Shaping an antibody Fv against the chaperonin CsaA

The target is the bacterial protein secretion chaperonin CsaA: MIKQISEYSSFTVLDIRVGEIVKVEDATTKKPTYRMTVDFGPEIGTKISCGAYRNYKPEELIGKQIIGVVNFAAKKMGPEISEVLILGVPNSAGETIYLTPQTKVDLGVQVF

The starting antibody Fv is: VH: EVQLVESGGGLVQPGGSLRLSCAASGFTFSKDSMSWVRQAPGKGLEWVSVIGTKGSAFYADSVKGRFTISRHNSKNTLYLQMNSLRAEDTAVYYCARYRNQEFVWGQGTTVTVSS VL: DIVMTQSPSFLSASVGDRVTITCRASQGIISYLAWYQQKPGKAPKLLIYAASSLQSGVPSRFSGSGSGTEFTLTISSLQPEDFATYYCQQYLYLEWMTFGQGTKLEIK

A model of the two together, with the target as the first chain:
Amino acid sequence: MIKQISEYSSFTVLDIRVGEIVKVEDATTKKPTYRMTVDFGPEIGTKISCGAYRNYKPEELIGKQIIGVVNFAAKKMGPEISEVLILGVPNSAGETIYLTPQTKVDLGVQVF
Amino acid sequence: EVQLVESGGGLVQPGGSLRLSCAASGFTFSKDSMSWVRQAPGKGLEWVSVIGTKGSAFYADSVKGRFTISRHNSKNTLYLQMNSLRAEDTAVYYCARYRNQEFVWGQGTTVTVSS
Amino acid sequence: DIVMTQSPSFLSASVGDRVTITCRASQGIISYLAWYQQKPGKAPKLLIYAASSLQSGVPSRFSGSGSGTEFTLTISSLQPEDFATYYCQQYLYLEWMTFGQGTKLEIK
């Protein structure tokens, strides 16, 4: 279903940045998720994201650039706190594939 | 035509084990995520487990540690090894295939856990 | 877990009636929602996927709508063969798929 027409201001209120995954650990959540430490550059610093992404091994994620929304309120997930939403799309098997710039860019650049 | 045929159900005592199989045909089995879903008598549908294309397996809390999902891609077969069975595991077990937001279901196989 | 809550749990209606069943997700699932029909002794039958896409072979009197957290299944003109239990299912993440508790539809 196509969403209704929206205002451009609804997009610009989201702070969407490029970051790089620097650490991947097993999260202490009820479901098996990763705790990912993401570097968004010197202005924003590092943020924690908890997400399933178990279709990837940690070594496939570390060093990769991702696109994250950094201005949502932190979400408590059991003992974990998730501070950033990493954007993804499903493949045909329903596995989550992260979004990334086609060519590496500076960390912390804004998505427009 | 996509077909999924479950087998291996039966009557088993509490604490026992059972292995379910799901024979798949009509699609490229190795490229799709596969699931087990169960339905206790008179109850709703409950997701049990899923296995991804690279073998990553996930379980509902109610079965974690007791059930193991696996796949044998060259035989086009999905498995569910059920150990330490309890009365509440009594259900019809369905095999389901996910592709492009569509689920295709098998006919189900019945597991009864009773003394 | 993403909890799926259906309303109503039971529904009694007459042939020809317009019937609406709602499904609410405890958090946003975009449009990754399916509707199933299940008759006694049968496997569930997929009616609607992606919130509003009609599965091949399903009569056009069935329709789905909604996104985010609120979804509806509508039967525009109830037929005798539509007596069944209806389930919604979210599948945003396959690791956390959940079903609604079901809506039993009875013919008056």

The site includes the target's loop from Lys30 to Thr33, a patch around Arg54 and Asn55, and the strand-loop-strand stretch from Pro90 to Thr96. Numbering is sequential along each chain, and antibody residues are always called heavy-chain or light-chain. All structures here are computed, and every effect comes from rating a predicted interface, not from a measurement. Each mutant is compared with the parent sequence, the best design up to that point.

What does heavy-chain Ser56→Tyr do? This CDR-H2 serine hydrogen-bonds to the backbone of target Arg54. The mutant is predicted to bind better and becomes the parent sequence. Tyrosine keeps the bond and also packs against Arg54 and Asn55, so the gain probably comes from the surface its ring covers. Elsewhere, heavy-chain Lys64 gains a hydrogen bond to the target's Lys30 backbone and light-chain Glu95 meets target Ala52, while heavy-chain Lys54 loses a salt bridge to target Glu60.

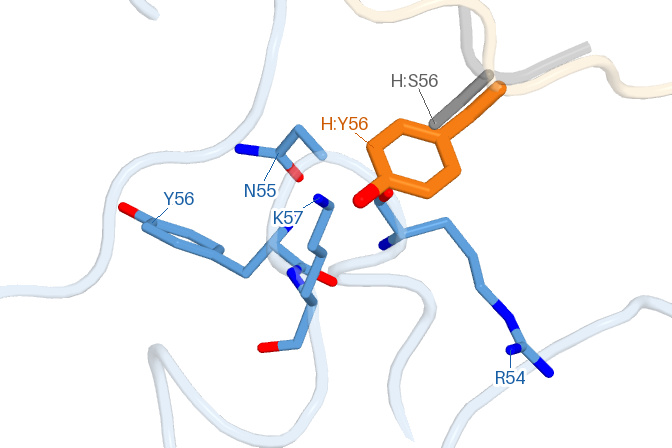
Heavy-chain Ser56→Tyr, with the old side chain gray, the new one orange, and target Arg54, Asn55, Tyr56 and Lys57 blue. The close-ups each come from a single predicted structure, whose polar contacts are dashed; some don't hold up in repeat predictions, and the text doesn't count them.

How about heavy-chain Glu102→Ile, at a CDR-H3 position with no steady target contact? Predicted binding is essentially unchanged, and the parent sequence stays. Isoleucine makes no lasting contact either, which likely explains why losing the charge matters so little.

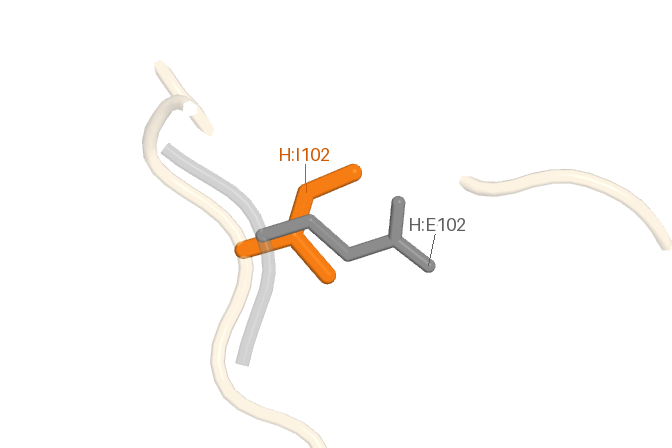
Heavy-chain Glu102→Ile, with no target residue near enough to draw.

What follows from heavy-chain Asp32→Ala + heavy-chain Tyr56→Leu + light-chain Glu95→Asn? In that order, the old residues graze target Ala93, hold Arg54 and Asn55, and rest on Ala52. This mutant is predicted to bind far worse and is dropped. It has no reliable modelled placement, so no new contacts can be read. Losing the tyrosine ring is a plausible cause, but the substitutions cannot be separated.

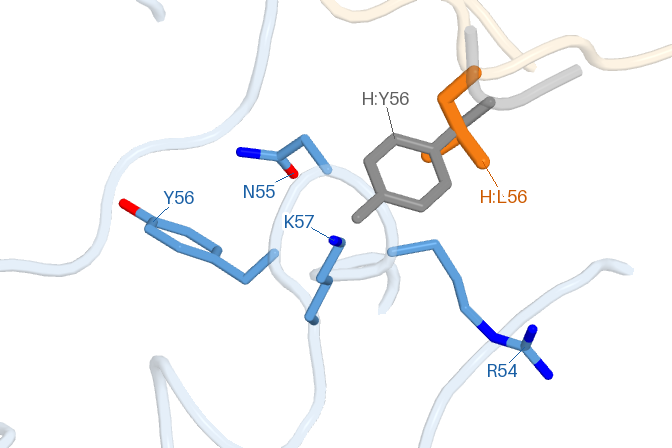
Heavy-chain Tyr56→Leu beside target Arg54, Asn55, Tyr56 and Lys57.

Now consider heavy-chain Asp32→Glu + light-chain Tyr32→Val + light-chain Ser52→Pro. The aspartate brushes target Ala93, the tyrosine packs on Pro90, and the serine just reaches Met1. What would you expect? The predicted effect is strongly negative, and the parent sequence stands. Again the docking is uncertain. Valine may be too short for Pro90, and proline may distort CDR-L2, but neither idea is tested alone here.

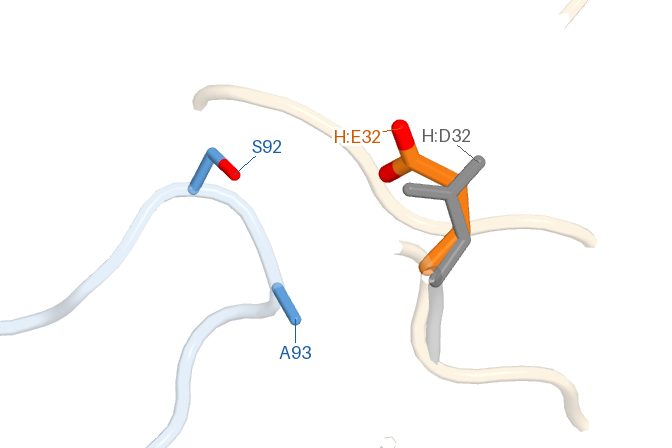
Heavy-chain Asp32→Glu near target Ser92 and Ala93.

What happens with light-chain Tyr32→Ile by itself, replacing the ring that lies on target Pro90? The substitution is expected to hurt and is not kept. Isoleucine finds no steady contact, and the new Lys30 and Ala52 contacts disappear. Heavy-chain Lys54 also trades its bond to target Asn55 for the Glu60 salt bridge. Aromatic rings stack well on proline, and hydrophobicity alone seems a poor substitute for tyrosine's shape and reach.

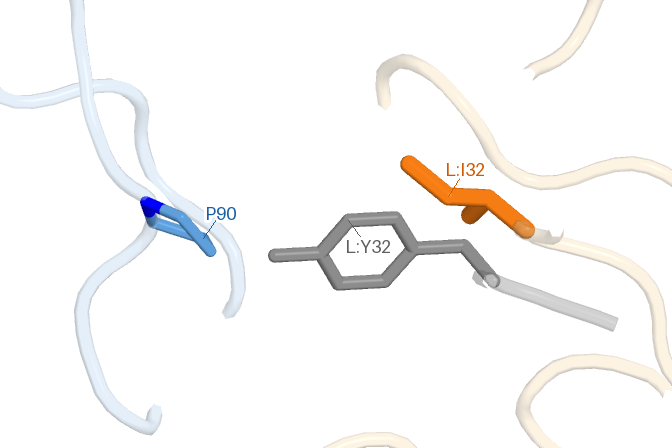
Light-chain Tyr32→Ile beside target Pro90.

How does light-chain Gln27→Arg + light-chain Tyr32→Ala fare? The glutamine skims target Lys75, and the tyrosine covers Pro90. Predicted binding is reduced, so the parent sequence remains. Neither new residue holds the target. Heavy-chain Tyr56 picks up target Tyr56 and Lys57, but heavy-chain Lys64 and light-chain Glu95 lose their partners. Uncovering Pro90 is the likely cost, although the arginine may contribute.

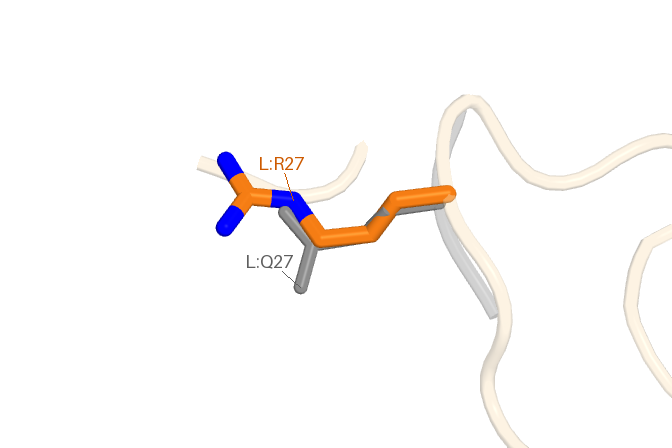
Light-chain Gln27→Arg, with the old binder laid onto the new pose and no target residue close enough to draw.

What about light-chain Tyr32→Phe + light-chain Tyr93→Ser? The first tyrosine sits on target Pro90, while the second only brushes Thr96. The pair is predicted to diminish binding and is set aside. Neither replacement makes a steady contact, and heavy-chain Asp61 loses its salt bridge to target Lys30. Even phenylalanine lets go of Pro90, so the hydroxyl may matter, unless the accompanying serine shifts the loops.

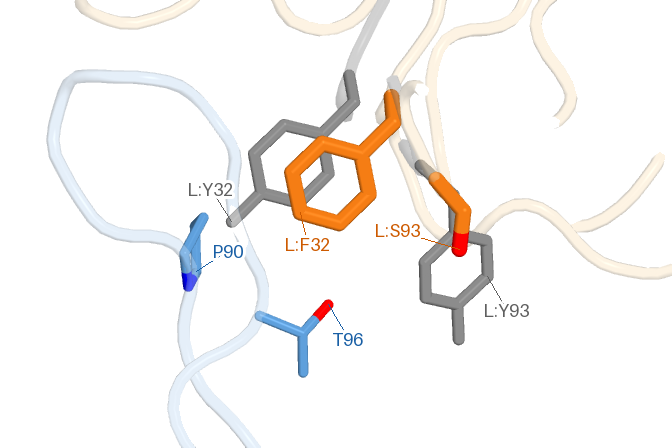
Light-chain Tyr32→Phe + light-chain Tyr93→Ser, with target Pro90 and Thr96.

Take heavy-chain Ser33→Gln + heavy-chain Phe58→Lys + heavy-chain Tyr59→Arg. The serine nestles against target Ala93 and bonds to its backbone, the phenylalanine packs on Pro32 and Arg54, and the tyrosine grazes Lys31. Which way does this go? The mutant is predicted to bind much worse and is discarded. No trustworthy pose emerges. Glutamine may crowd Ala93, and the added positive charges may be repelled by the target's Lys31 and Arg54.

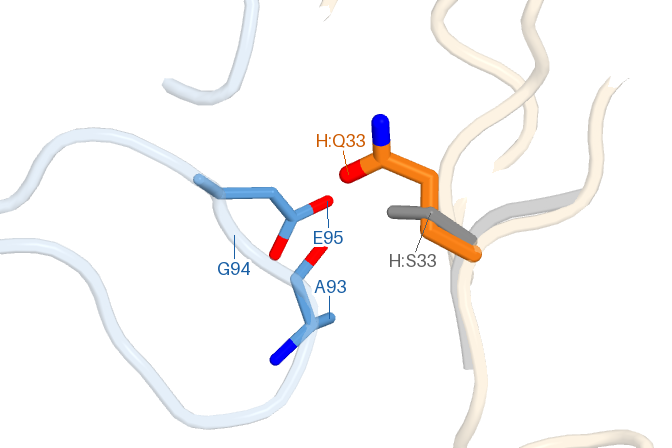
Heavy-chain Ser33→Gln, with the mutant laid onto the earlier pose beside target Ala93, Gly94 and Glu95.

What does heavy-chain Thr53→Gln change? The threonine packs on target Glu95 and hydrogen-bonds to it through both backbone and side chain. The predicted effect is negative, and threonine stays. Glutamine preserves the bonds but packs on Ala93 instead, and the salt bridge from heavy-chain Asp61 to target Lys30 is lost. A compact side chain seems to seat better against Glu95 than a long, flexible one.

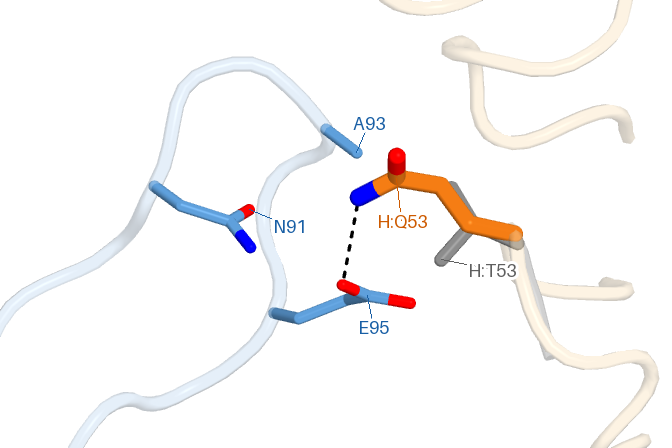
Heavy-chain Thr53→Gln among target Asn91, Ala93 and Glu95.

Does light-chain Ile30→Leu matter, where the isoleucine lightly touches target Lys3? The mutant is predicted to bind about as well, leaving the parent sequence in place. Leucine makes the same faint contact, as one might expect of an isomer at the rim. Heavy-chain Tyr56 adds packing on target Pro32 without evident benefit.

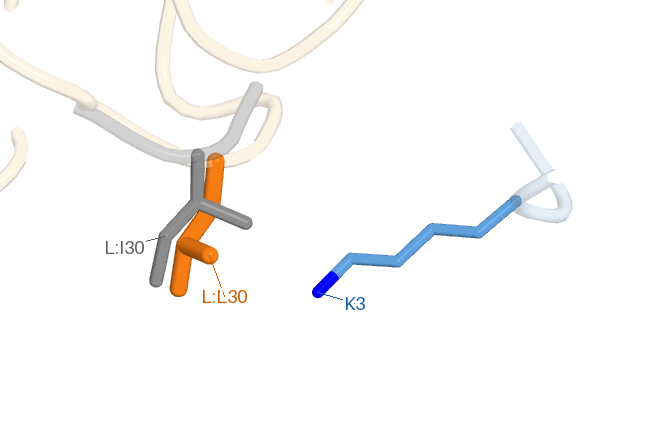
Light-chain Ile30→Leu next to target Lys3.

What comes of heavy-chain Lys54→Asn + heavy-chain Phe58→Asp + light-chain Tyr32→Phe? The lysine bonds to the backbone of target Asn55, the phenylalanine spans Pro32 and Arg54, and the tyrosine rests on Pro90. Together they are expected to hurt, and none is retained. Asparagine only skims Asn55 and Glu95, aspartate keeps Pro32 but forms no salt bridge to Arg54, and the new phenylalanine misses Pro90. Heavy-chain Lys64 and light-chain Glu95 also disengage. Lost aromatic packing may explain the result, though no substitution is isolated.

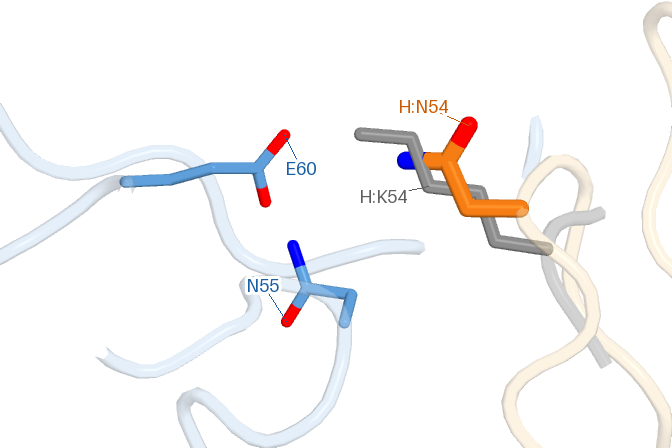
Heavy-chain Lys54→Asn with target Asn55 and Glu60.

And heavy-chain Gly52→Leu + heavy-chain Arg99→His + light-chain Leu94→Ile? The glycine and arginine make only glancing contact with target Glu95 and Ser92, respectively, and the leucine packs on Gly94. Predicted binding is improved, and all three enter the parent sequence. The new leucine packs on Arg54, Asn55 and Glu95, while histidine and isoleucine repeat their predecessors' contacts. Heavy-chain Lys54 regains target Glu60, and light-chain Ser52 settles on target Met1. Filling the space left by glycine is an attractive explanation, but the credit belongs to the set.

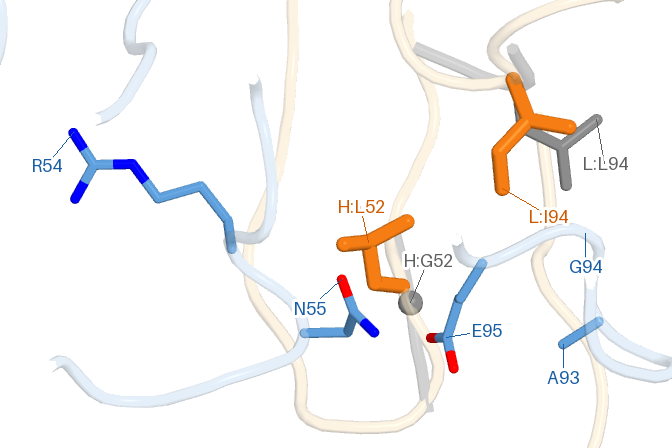
Heavy-chain Gly52→Leu + light-chain Leu94→Ile, with target Arg54, Asn55, Ala93, Gly94 and Glu95.

How does heavy-chain Thr53→Lys + light-chain Ser52→Glu + light-chain Ile94→Gln turn out? These residues currently engage target Glu95, Met1 and Gly94, in that order. Predicted binding is sharply reduced, and the mutant is rejected. Its placement is too uncertain to interpret. Lysine might pair with Glu95 in principle, but all three replacements put long polar side chains where more compact ones fitted.

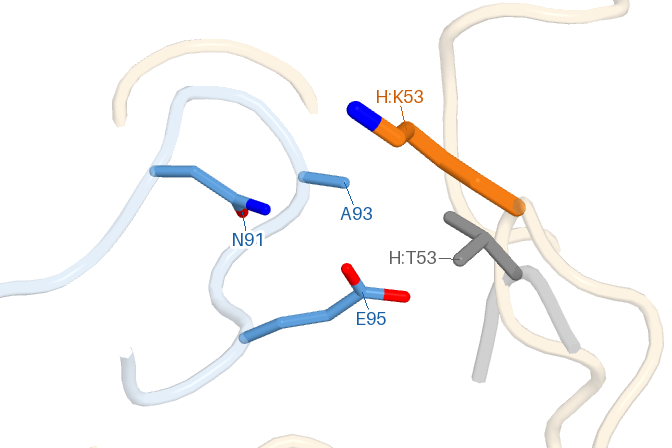
Heavy-chain Thr53→Lys near target Asn91, Ala93 and Glu95.

What if light-chain Glu95→Phe replaces the glutamate lying against target Ala52? It is predicted to bind worse, so glutamate remains. The ring packs on both Ala52 and Pro32, and heavy-chain Tyr56 and light-chain Tyr93 gain contacts too. However, heavy-chain Leu52 leaves target Arg54, and heavy-chain Asp61 loses target Lys30. The bulk may nudge the antibody away from more valuable interactions.

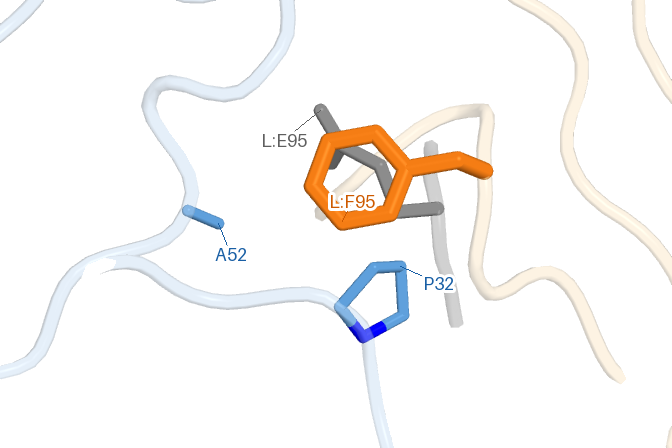
Light-chain Glu95→Phe beside target Pro32 and Ala52.

What would you predict for heavy-chain Lys54→Gly + light-chain Ile30→Asn? The lysine forms a salt bridge with target Glu60, and the isoleucine grazes Lys3. The pair is predicted to boost binding and joins the parent sequence. Glycine gives up the bridge and only brushes Glu95, while asparagine stays faintly in touch with Lys3. The contacts do not explain the gain. Glycine could relax the CDR-H2 turn, but either substitution may be responsible.

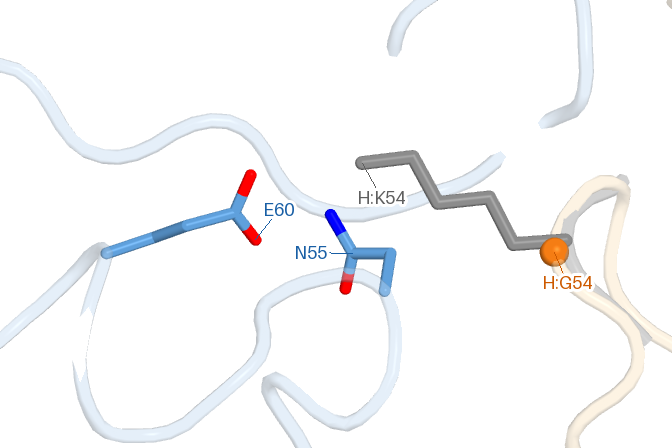
Heavy-chain Lys54→Gly with target Asn55 and Glu60.

What is the effect of heavy-chain Tyr56→Ser + light-chain Ile94→Leu, both returns to starting residues? The tyrosine now packs on target Pro32 and Arg54 and hydrogen-bonds to Arg54, and the isoleucine lies on Gly94. The mutant is predicted to bind far worse and is not adopted. Serine offers only a bond to the Arg54 backbone, and heavy-chain Leu52 slips off Arg54. Since light-chain Leu94 still covers Gly94, the missing ring is the likelier cause, in keeping with the first mutant.

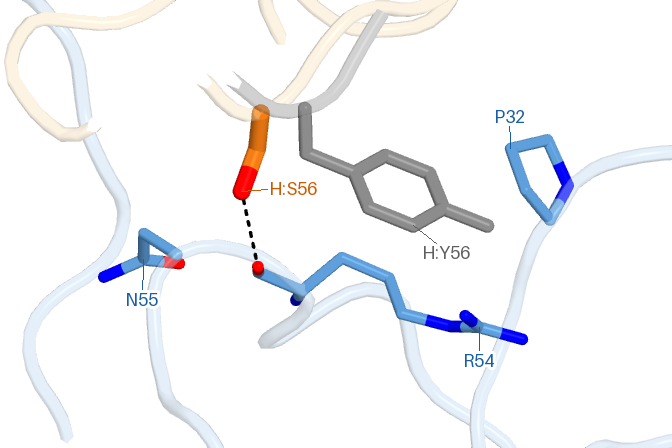
Heavy-chain Tyr56→Ser with target Pro32, Arg54 and Asn55.

The best design carries heavy-chain Gly52→Leu + Lys54→Gly + Ser56→Tyr + Arg99→His and light-chain Ile30→Asn + Leu94→Ile. It is predicted to bind far better than the start, with moderate confidence in the modelled interface.

Its sequence is: VH: EVQLVESGGGLVQPGGSLRLSCAASGFTFSKDSMSWVRQAPGKGLEWVSVILTGGYAFYADSVKGRFTISRHNSKNTLYLQMNSLRAEDTAVYYCARYHNQEFVWGQGTTVTVSS VL: DIVMTQSPSFLSASVGDRVTITCRASQGINSYLAWYQQKPGKAPKLLIYAASSLQSGVPSRFSGSGSGTEFTLTISSLQPEDFATYYCQQYLYIEWMTFGQGTKLEIK

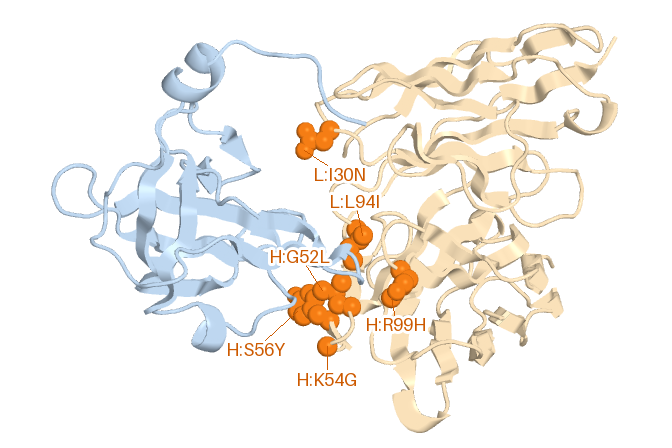
The whole final complex, with the target pale blue, the antibody pale orange, and side chains that differ from the start as orange spheres.

So what does CsaA want from a binder? The predictions favor broad packing around target Pro32, Arg54 and Asn55, supplied by heavy-chain Tyr56, Phe58 and Leu52, with the clearest evidence for the tyrosine. They favor tyrosine at light-chain 32 over target Pro90, and compact hydrogen-bonding residues, heavy-chain Ser33 and Thr53, against target Ala93 and Glu95.

Heavy-chain Tyr98 and Asn100 and light-chain Ile94 cover the target's Ser92 to Gly94 turn, and light-chain Trp96 packs on target Lys31, Thr33 and Ala52. The acidic heavy-chain Asp61 and light-chain Asp1 pair with target Lys30 and Lys31. Of these, only light-chain 94 is varied, so the rest are supported by modelled contacts alone.

The predictions argue against replacing the tyrosines at heavy-chain 56 and light-chain 32, lengthening heavy-chain 53, or putting a bulky ring at light-chain 95. Charged residues at heavy-chain 58 also look unfavorable, though they appear only in combinations. The salt bridge to target Glu60 seems dispensable, and extra contacts are not expected to help when they displace the hold on target Arg54 and Lys30.